# Side-chain swaps in a nanobody against TonB

Target, the energy transducer TonB from an unclassified Acidocella (possibly one domain): PSADQLGLFRQSMRDAVQAVANQVYPAAAQMAGQSGAAEVTFTYDNGQVTGIALSRSSGYPLLDQAALQAARIAHYPMPPQGFAGRVYSVTVEVIFRAAATSVDGD

Starting nanobody: QVQLQESGGGLVQPGGSLTLSCAASGYTYSLKVTGWFRQAPGKENEGVAAIPKYDSFPTYADSVKGRFTISRDNAKDTVYLRMNSLKPEDTAIYYCASSKEFLLFNSDKWYWGQGTQVTVSS

Predicted starting complex, target first:
């Protein structure tokens, strides 16, 4: 596979995990001003993942747990043409960014 | 429908202590997490501390860890923020916020109090 195909493949898996992460950001972490990024590594085999592990902590246990859960329940894409039949070790950065401004202050 | 009312703000000298209260009323059974934000003049809102309603540990911002303690009295539907060793940089309007969900939301879906001023000045 070309470098462009590999880049798109990695991005699609990161996007799948990040979509779930955006929905599982703990309210307690947000209220305590905890934000950042964790790295999660897993084995990808034909749309399925195993061996999910935290490879770099965000520094906050709540965010680390949320990142692992996001990787566990994400809906991964099927492999692109030419990628099928192989097993991949994938590391993705999972980002928890504080929500936009909360109170209008009126 | 939930309403949050803060109290306990005021003026205090550096090194002093103050305790804020956040009393909830209405459909409080639906609340899962309550916490505190603060906003200093010219700054964005900053999360300070949070406490889940059910059997979980409180969580704190790095800037207040070891100085502030969040606690809850479920019988009174009230959350407290005990602030010790106060510094001028703690000066802000403190807002109570509460969520019906443990997990992520747009903060526009949280319930918010009206705020209480804390001023730390010599």
């Amino acid at each position: 596979p070309s470098a462009d195909q590999l880049g798109l493949f990695r991005q699609s898996m990161r996007d799948a995990v990040q979509a779930v992460a955006n929905q599982v950001y703990p309210a307690a972490a947000q209220m305590a001003g905890q934000s950042g990024a964790a790295e999660v590594t897993f084995t990808y085999d034909n749309g399925q993942v195993t061996g999910i592990a935290l490879s770099r902590s965000s520094g906050y246990p709540l965010l680390d747990q949320a990142a692992l859960q996001a990787a566990r329940i994400a809906h991964y894409p099927m492999p692109p043409q030419g990628f099928a039949g192989r097993v991949y070790s994938v590391t993705v950065e999972v980002i928890f960014r504080a929500a936009a401004t909360s109170v209008d202050g009126d | 429908q939930v309403q949050l009312q803060e109290s306990g703000g005021g003026l205090v000298q550096p090194g002093g202590s103050l305790t804020l209260s956040c009393a909830a009323s209405g459909y409080t059974y639906s609340l899962k997490v309550t916490g505190w934000f603060r906003q200093a003049p010219g700054k964005e809102n900053e999360g300070v501390a949070a406490i889940p309603k059910y059997d979980s540990f409180p969580t704190y911002a790095d800037s207040v860890k070891g100085r502030f303690t969040i606690s809850r009295d479920n019988a009174k539907d009230t959350v407290y923020l005990r602030m010790n060793s106060l510094k001028p940089e703690d000066t802000a309007i403190y807002y109570c916020a509460s969520s019906k969900e443990f997990l992520l939301f747009n903060s526009d879906k949280w319930y918010w109090g009206q705020g209480t001023q804390v001023t730390v000045s010599s």

The site spans the target's largely helical stretch from Asn22 to Gln34, plus Tyr60, Leu62 and Ala100 to Val103. Numbering is sequential along each chain, not by an antibody scheme. All structures and outcomes here are computed, not measured. Each swap alters the parent, the best binder so far.

## Alanine 50 to tryptophan

Problem: Ala50, in CDR2, packs against target Ala28 and Met31. Would tryptophan make a stronger or weaker candidate?

Solution: Far weaker, the prediction suggests. No reliable pose emerges, probably because the large ring cannot fit against the helix.

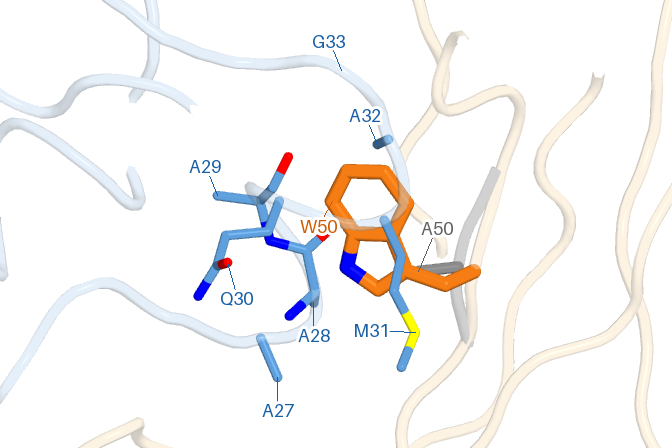
Alanine 50 to tryptophan on the parent's pose near target Ala28 and Met31, with old side chain gray, new orange and target blue. Throughout, dashed lines are the polar contacts of just the one model drawn; a bond that most other predictions lack is treated as absent in the text.

## Leucine 103 to threonine

Problem: Leu103, in CDR3, rests on target Val24. Does threonine enhance binding?

Solution: Yes, predicted binding improves, making this the parent. Thr103 keeps the Val24 contact, while binder Leu104 stops packing on target Tyr25. A smaller, polar side chain may suit this spot.

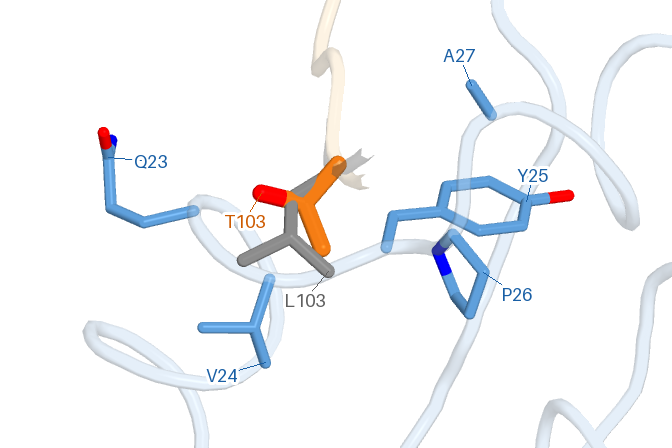
Leucine 103 to threonine beside target Val24 and Tyr25.

## Glycine 35 to methionine

Problem: Gly35, in CDR1, grazes target Met31. Is methionine predicted to strengthen or weaken binding?

Solution: It is predicted to weaken it greatly, with no dependable pose. Glycine's lack of a side chain probably leaves room for Met31.

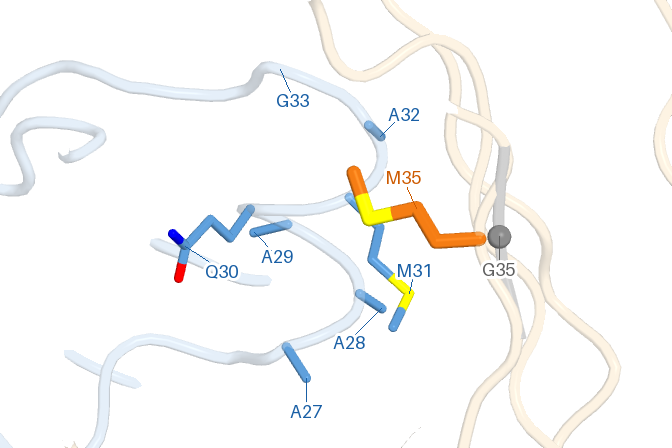
Glycine 35 to methionine on the parent's pose near target Met31.

## Glycine 35 to serine, serine 107 to arginine

Problem: Gly35 skims target Met31, and Ser107 in CDR3 skims target Thr101. Does this variant attach better?

Solution: No, it is predicted to attach far less well, and finds no convincing pose. Even serine may crowd Met31, though arginine could be responsible.

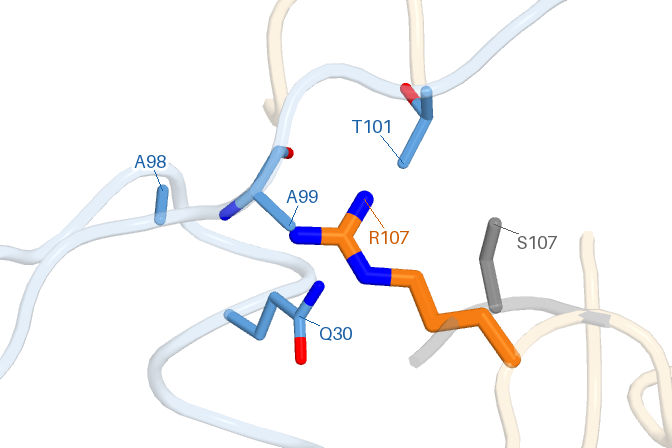
Serine 107 to arginine on the parent's pose near target Gln30 and Thr101.

## Leucine 104 to asparagine, phenylalanine 105 to alanine

Problem: In CDR3, Leu104 shares a backbone hydrogen bond with target Tyr25, while Phe105 has no stable contact. Is binding gained or reduced?

Solution: Gained, in the prediction, and both swaps carry forward. Asn104 keeps that bond and adds a backbone hydrogen bond to target Gln30. Ala105 brushes target Asn22, and binder Val33 picks up target Ala27. The added bond or the removal of two greasy side chains may help.

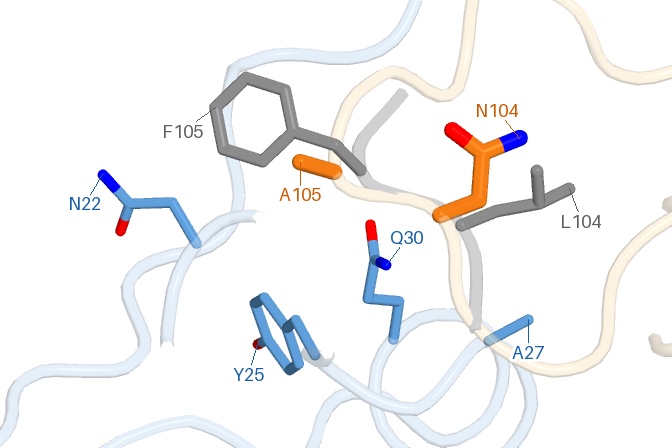
Leucine 104 to asparagine and phenylalanine 105 to alanine near target Asn22, Tyr25 and Gln30.

## Glycine 35 to valine, tryptophan 110 to phenylalanine

Problem: Gly35 lies near target Met31, and Trp110 in CDR3 covers target Gln30 and Met31. Is binding worse or better?

Solution: Much worse, as modelled, with no credible pose. Valine may intrude on Met31, or the smaller ring may cover it poorly.

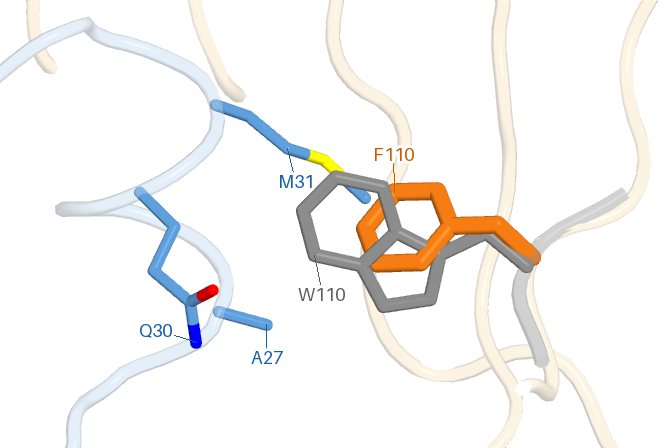
Tryptophan 110 to phenylalanine on the parent's pose near target Gln30 and Met31.

## Alanine 50 to methionine, threonine 59 to arginine

Problem: In CDR2, Ala50 meets target Ala28 and Met31, and Thr59 meets target Ala32, Gln34 and Leu62. Is this candidate stronger or weaker?

Solution: Far weaker by prediction, lacking a trustworthy pose. Crowding at 50 would echo the tryptophan result, but a charge beside Leu62 may also hurt.

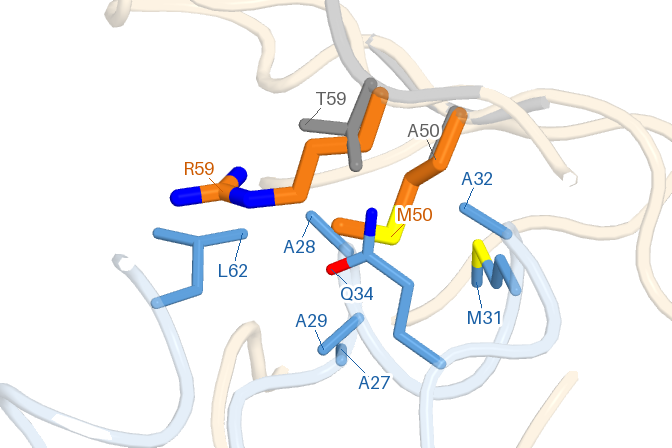
Alanine 50 to methionine and threonine 59 to arginine on the parent's pose near target Met31 and Leu62.

## Serine 98 to phenylalanine, threonine 103 to serine

Problem: In CDR3, Ser98 grazes target Met31. Thr103 now hydrogen-bonds to target Gln23's backbone and packs on Val24 and Tyr25. Do these swaps enhance binding?

Solution: No, predicted binding is about the same, so the parent stays. Phe98 still only grazes Met31. Ser103 loses Tyr25 but keeps Val24 and the hydrogen bond, suggesting a hydroxyl suffices. Binder Asn45 gains contact with target Val103.

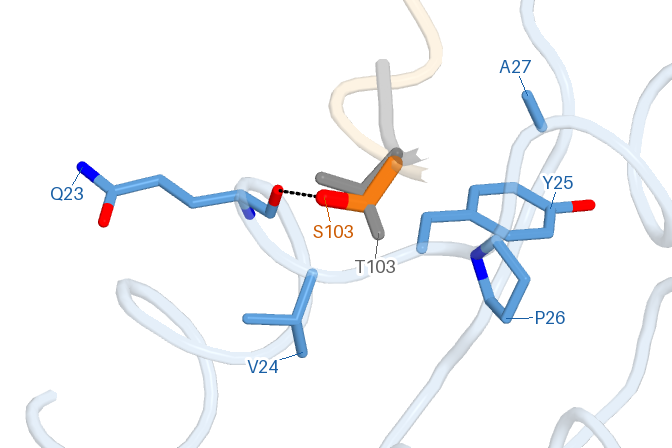
Threonine 103 to serine beside target Gln23, Val24 and Tyr25.

## Threonine 59 to leucine

Problem: Thr59 touches target Ala32, Gln34 and Leu62. Is leucine predicted to strengthen or weaken binding?

Solution: Neither; predicted binding holds about level, and threonine stays. Leu59 packs on target Ala28 instead. Target Ala27 trades binder Val33 for Trp110, and binder Tyr60 loses its backbone hydrogen bond to Gln34. Gains and losses may cancel.

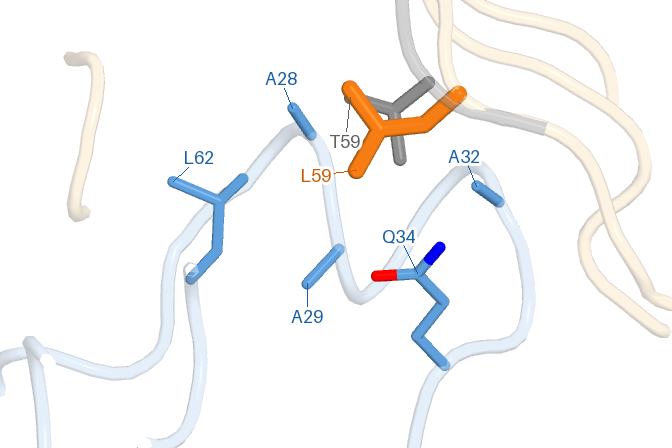
Threonine 59 to leucine near target Ala28, Ala32 and Leu62.

## Serine 107 to glycine, tryptophan 110 to aspartate

Problem: Ser107 brushes target Thr101, and Trp110 lies across target Gln30 and Met31. Does this variant attach better?

Solution: No, modelled attachment is far poorer, without a reliable pose. Replacing an aromatic cover with a charge beside Met31 is the likelier cause, though glycine might loosen the loop.

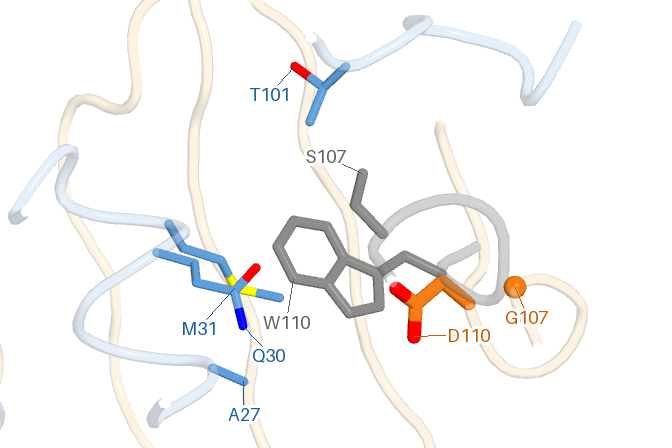
Serine 107 to glycine and tryptophan 110 to aspartate on the parent's pose near target Met31 and Thr101.

## Valine 33 to phenylalanine

Problem: Val33, in CDR1, packs against target Ala27 and Ala28. Is binding gained or reduced with phenylalanine?

Solution: Sharply reduced, in the prediction. The pose shifts, Phe33 lands on target Gln69, and binder Trp112 loses target Thr101. The ring seems too bulky for its original place.

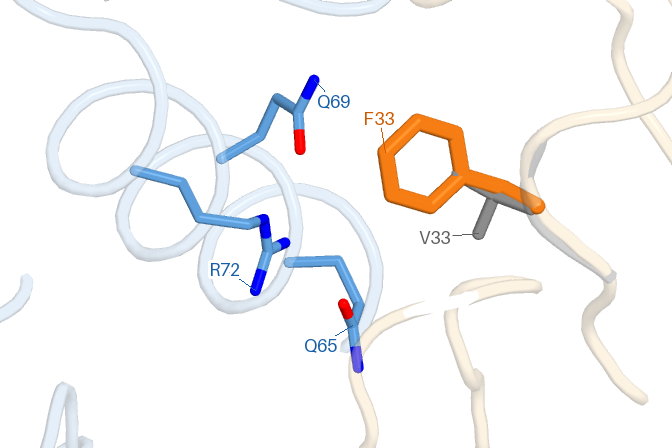
Valine 33 to phenylalanine near target Gln69, with the parent laid onto the variant's pose.

## Glycine 35 to phenylalanine, serine 107 to glutamate

Problem: Gly35 and Ser107 lightly touch target Met31 and Thr101, respectively. Is binding worse or better?

Solution: Far worse, as computed, with no convincing pose. Crowding at 35 would fit every replacement tried there, although glutamate's effect cannot be separated.

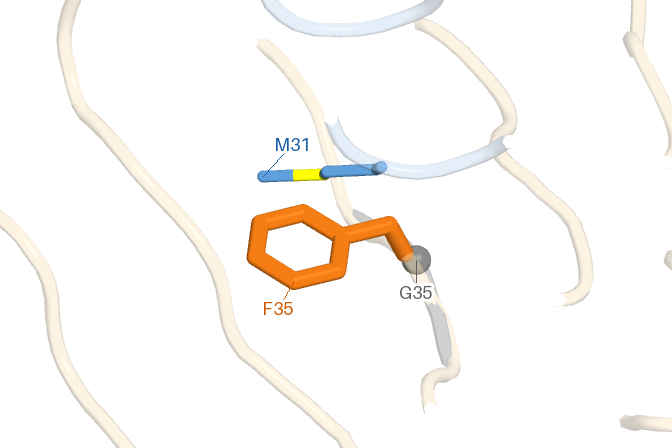
Glycine 35 to phenylalanine on the parent's pose near target Met31.

## Threonine 59 to histidine, phenylalanine 102 to leucine

Problem: Thr59 contacts target Ala32, Gln34 and Leu62, while Phe102 in CDR3 shares a backbone hydrogen bond with target Ala27. Is this candidate stronger or weaker?

Solution: Stronger by prediction, and it becomes the parent. His59 packs only on Leu62, Leu102 keeps the backbone bond, and binder Trp110 takes over from Val33 against Ala27. These contacts do not clearly explain the gain or credit either swap.

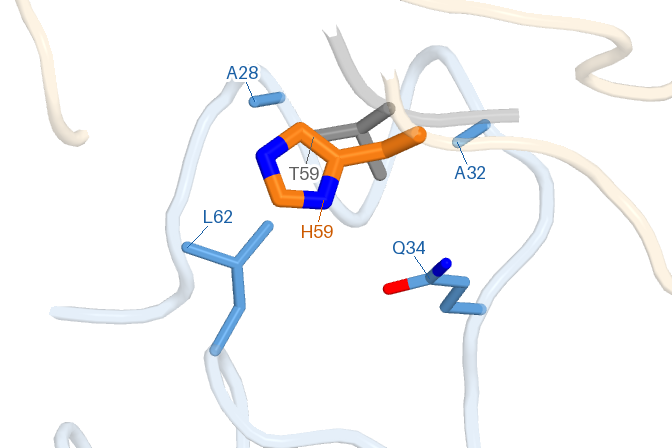
Threonine 59 to histidine near target Ala32, Gln34 and Leu62.

## Glutamate 101 to alanine

Problem: Glu101, in CDR3, just reaches target Ala27. Does alanine enhance binding?

Solution: No, predicted binding is essentially unaltered, and glutamate stays. Ala101 touches Ala27 as lightly, and binder Ala105 gains a backbone hydrogen bond with target Gln23. The charge appears dispensable.

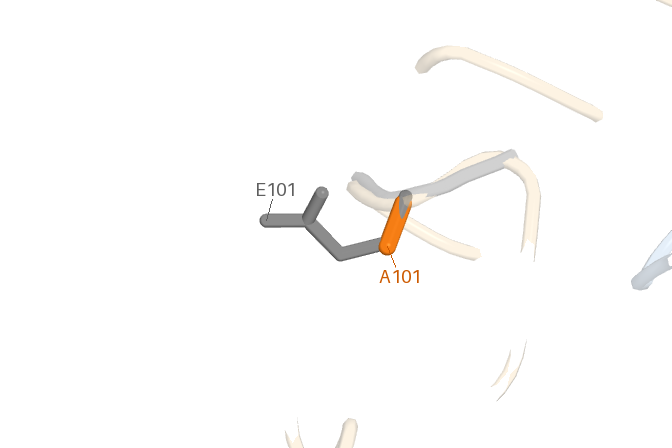
Glutamate 101 to alanine, with no target residue close enough to draw.

## Valine 33 to serine, alanine 97 to glutamine

Problem: Val33 now packs on target Ala28 and Met31, and Ala97 in CDR3 grazes Met31. Are these swaps predicted to strengthen or weaken binding?

Solution: They are predicted to weaken it severely, leaving no dependable pose. Either could spoil Met31's nonpolar surroundings, serine by removing packing or glutamine by adding polar bulk.

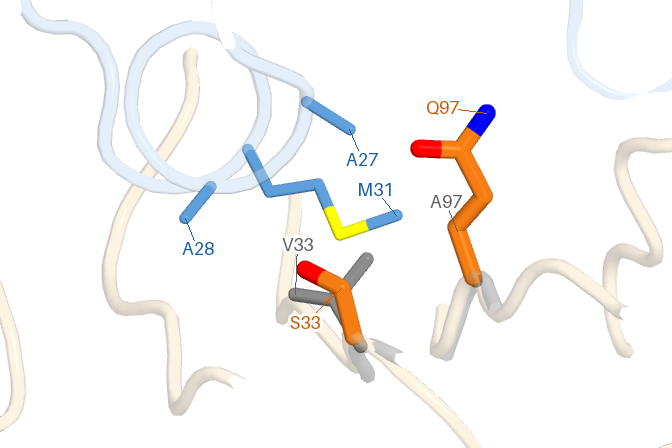
Valine 33 to serine and alanine 97 to glutamine on the parent's pose near target Ala28 and Met31.

## Histidine 59 to isoleucine, alanine 105 to asparagine

Problem: His59 rests on target Leu62, and Ala105 skims target Asn22 and Gln23. Does this variant attach better?

Solution: No, it is predicted to attach less well. Ile59 touches target Ala32, Gln34 and Leu62, Asn105 packs on target Tyr25, and binder Asp62 packs on target Tyr60. However, binder Tyr60 loses its backbone hydrogen bond to Gln34. That loss also occurs harmlessly overall with Leu59, so the cause is uncertain.

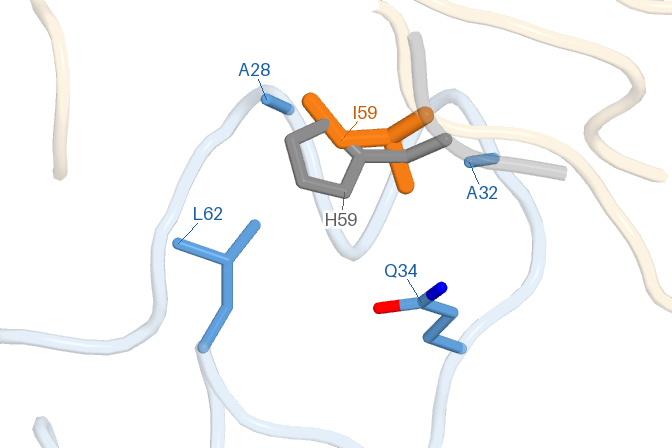
Histidine 59 to isoleucine near target Ala32, Gln34 and Leu62.

## What the predictions favor

The best design carries His59, Leu102, Thr103, Asn104 and Ala105: QVQLQESGGGLVQPGGSLTLSCAASGYTYSLKVTGWFRQAPGKENEGVAAIPKYDSFPHYADSVKGRFTISRDNAKDTVYLRMNSLKPEDTAIYYCASSKELTNANSDKWYWGQGTQVTVSS

It is predicted to bind far better than the start, with moderate confidence in its interface.

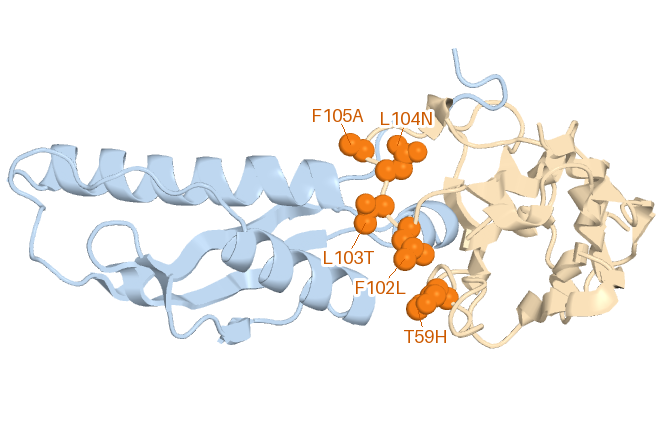
The final complex, target pale blue and binder pale orange, with changed side chains as orange spheres.

The predictions favor a snug, nonpolar pocket for target Met31, formed by binder Val33, Phe37, Ala50 and Trp110, with Gly35 leaving room. Backbone hydrogen bonds tie binder Val48 and Ala49 to Met31, Ala61 to target Ala32, and Leu102 to target Ala27. Binder Tyr95 and Trp112 pack on target Val103.

At the edges, the predictions favor a small hydroxyl side chain at binder 103, Asn104 paired with Ala105, and His59 paired with Leu102. They argue against bulk at 33 or 50 and against any side chain at 35. Trp110 is best kept, although it is never swapped alone.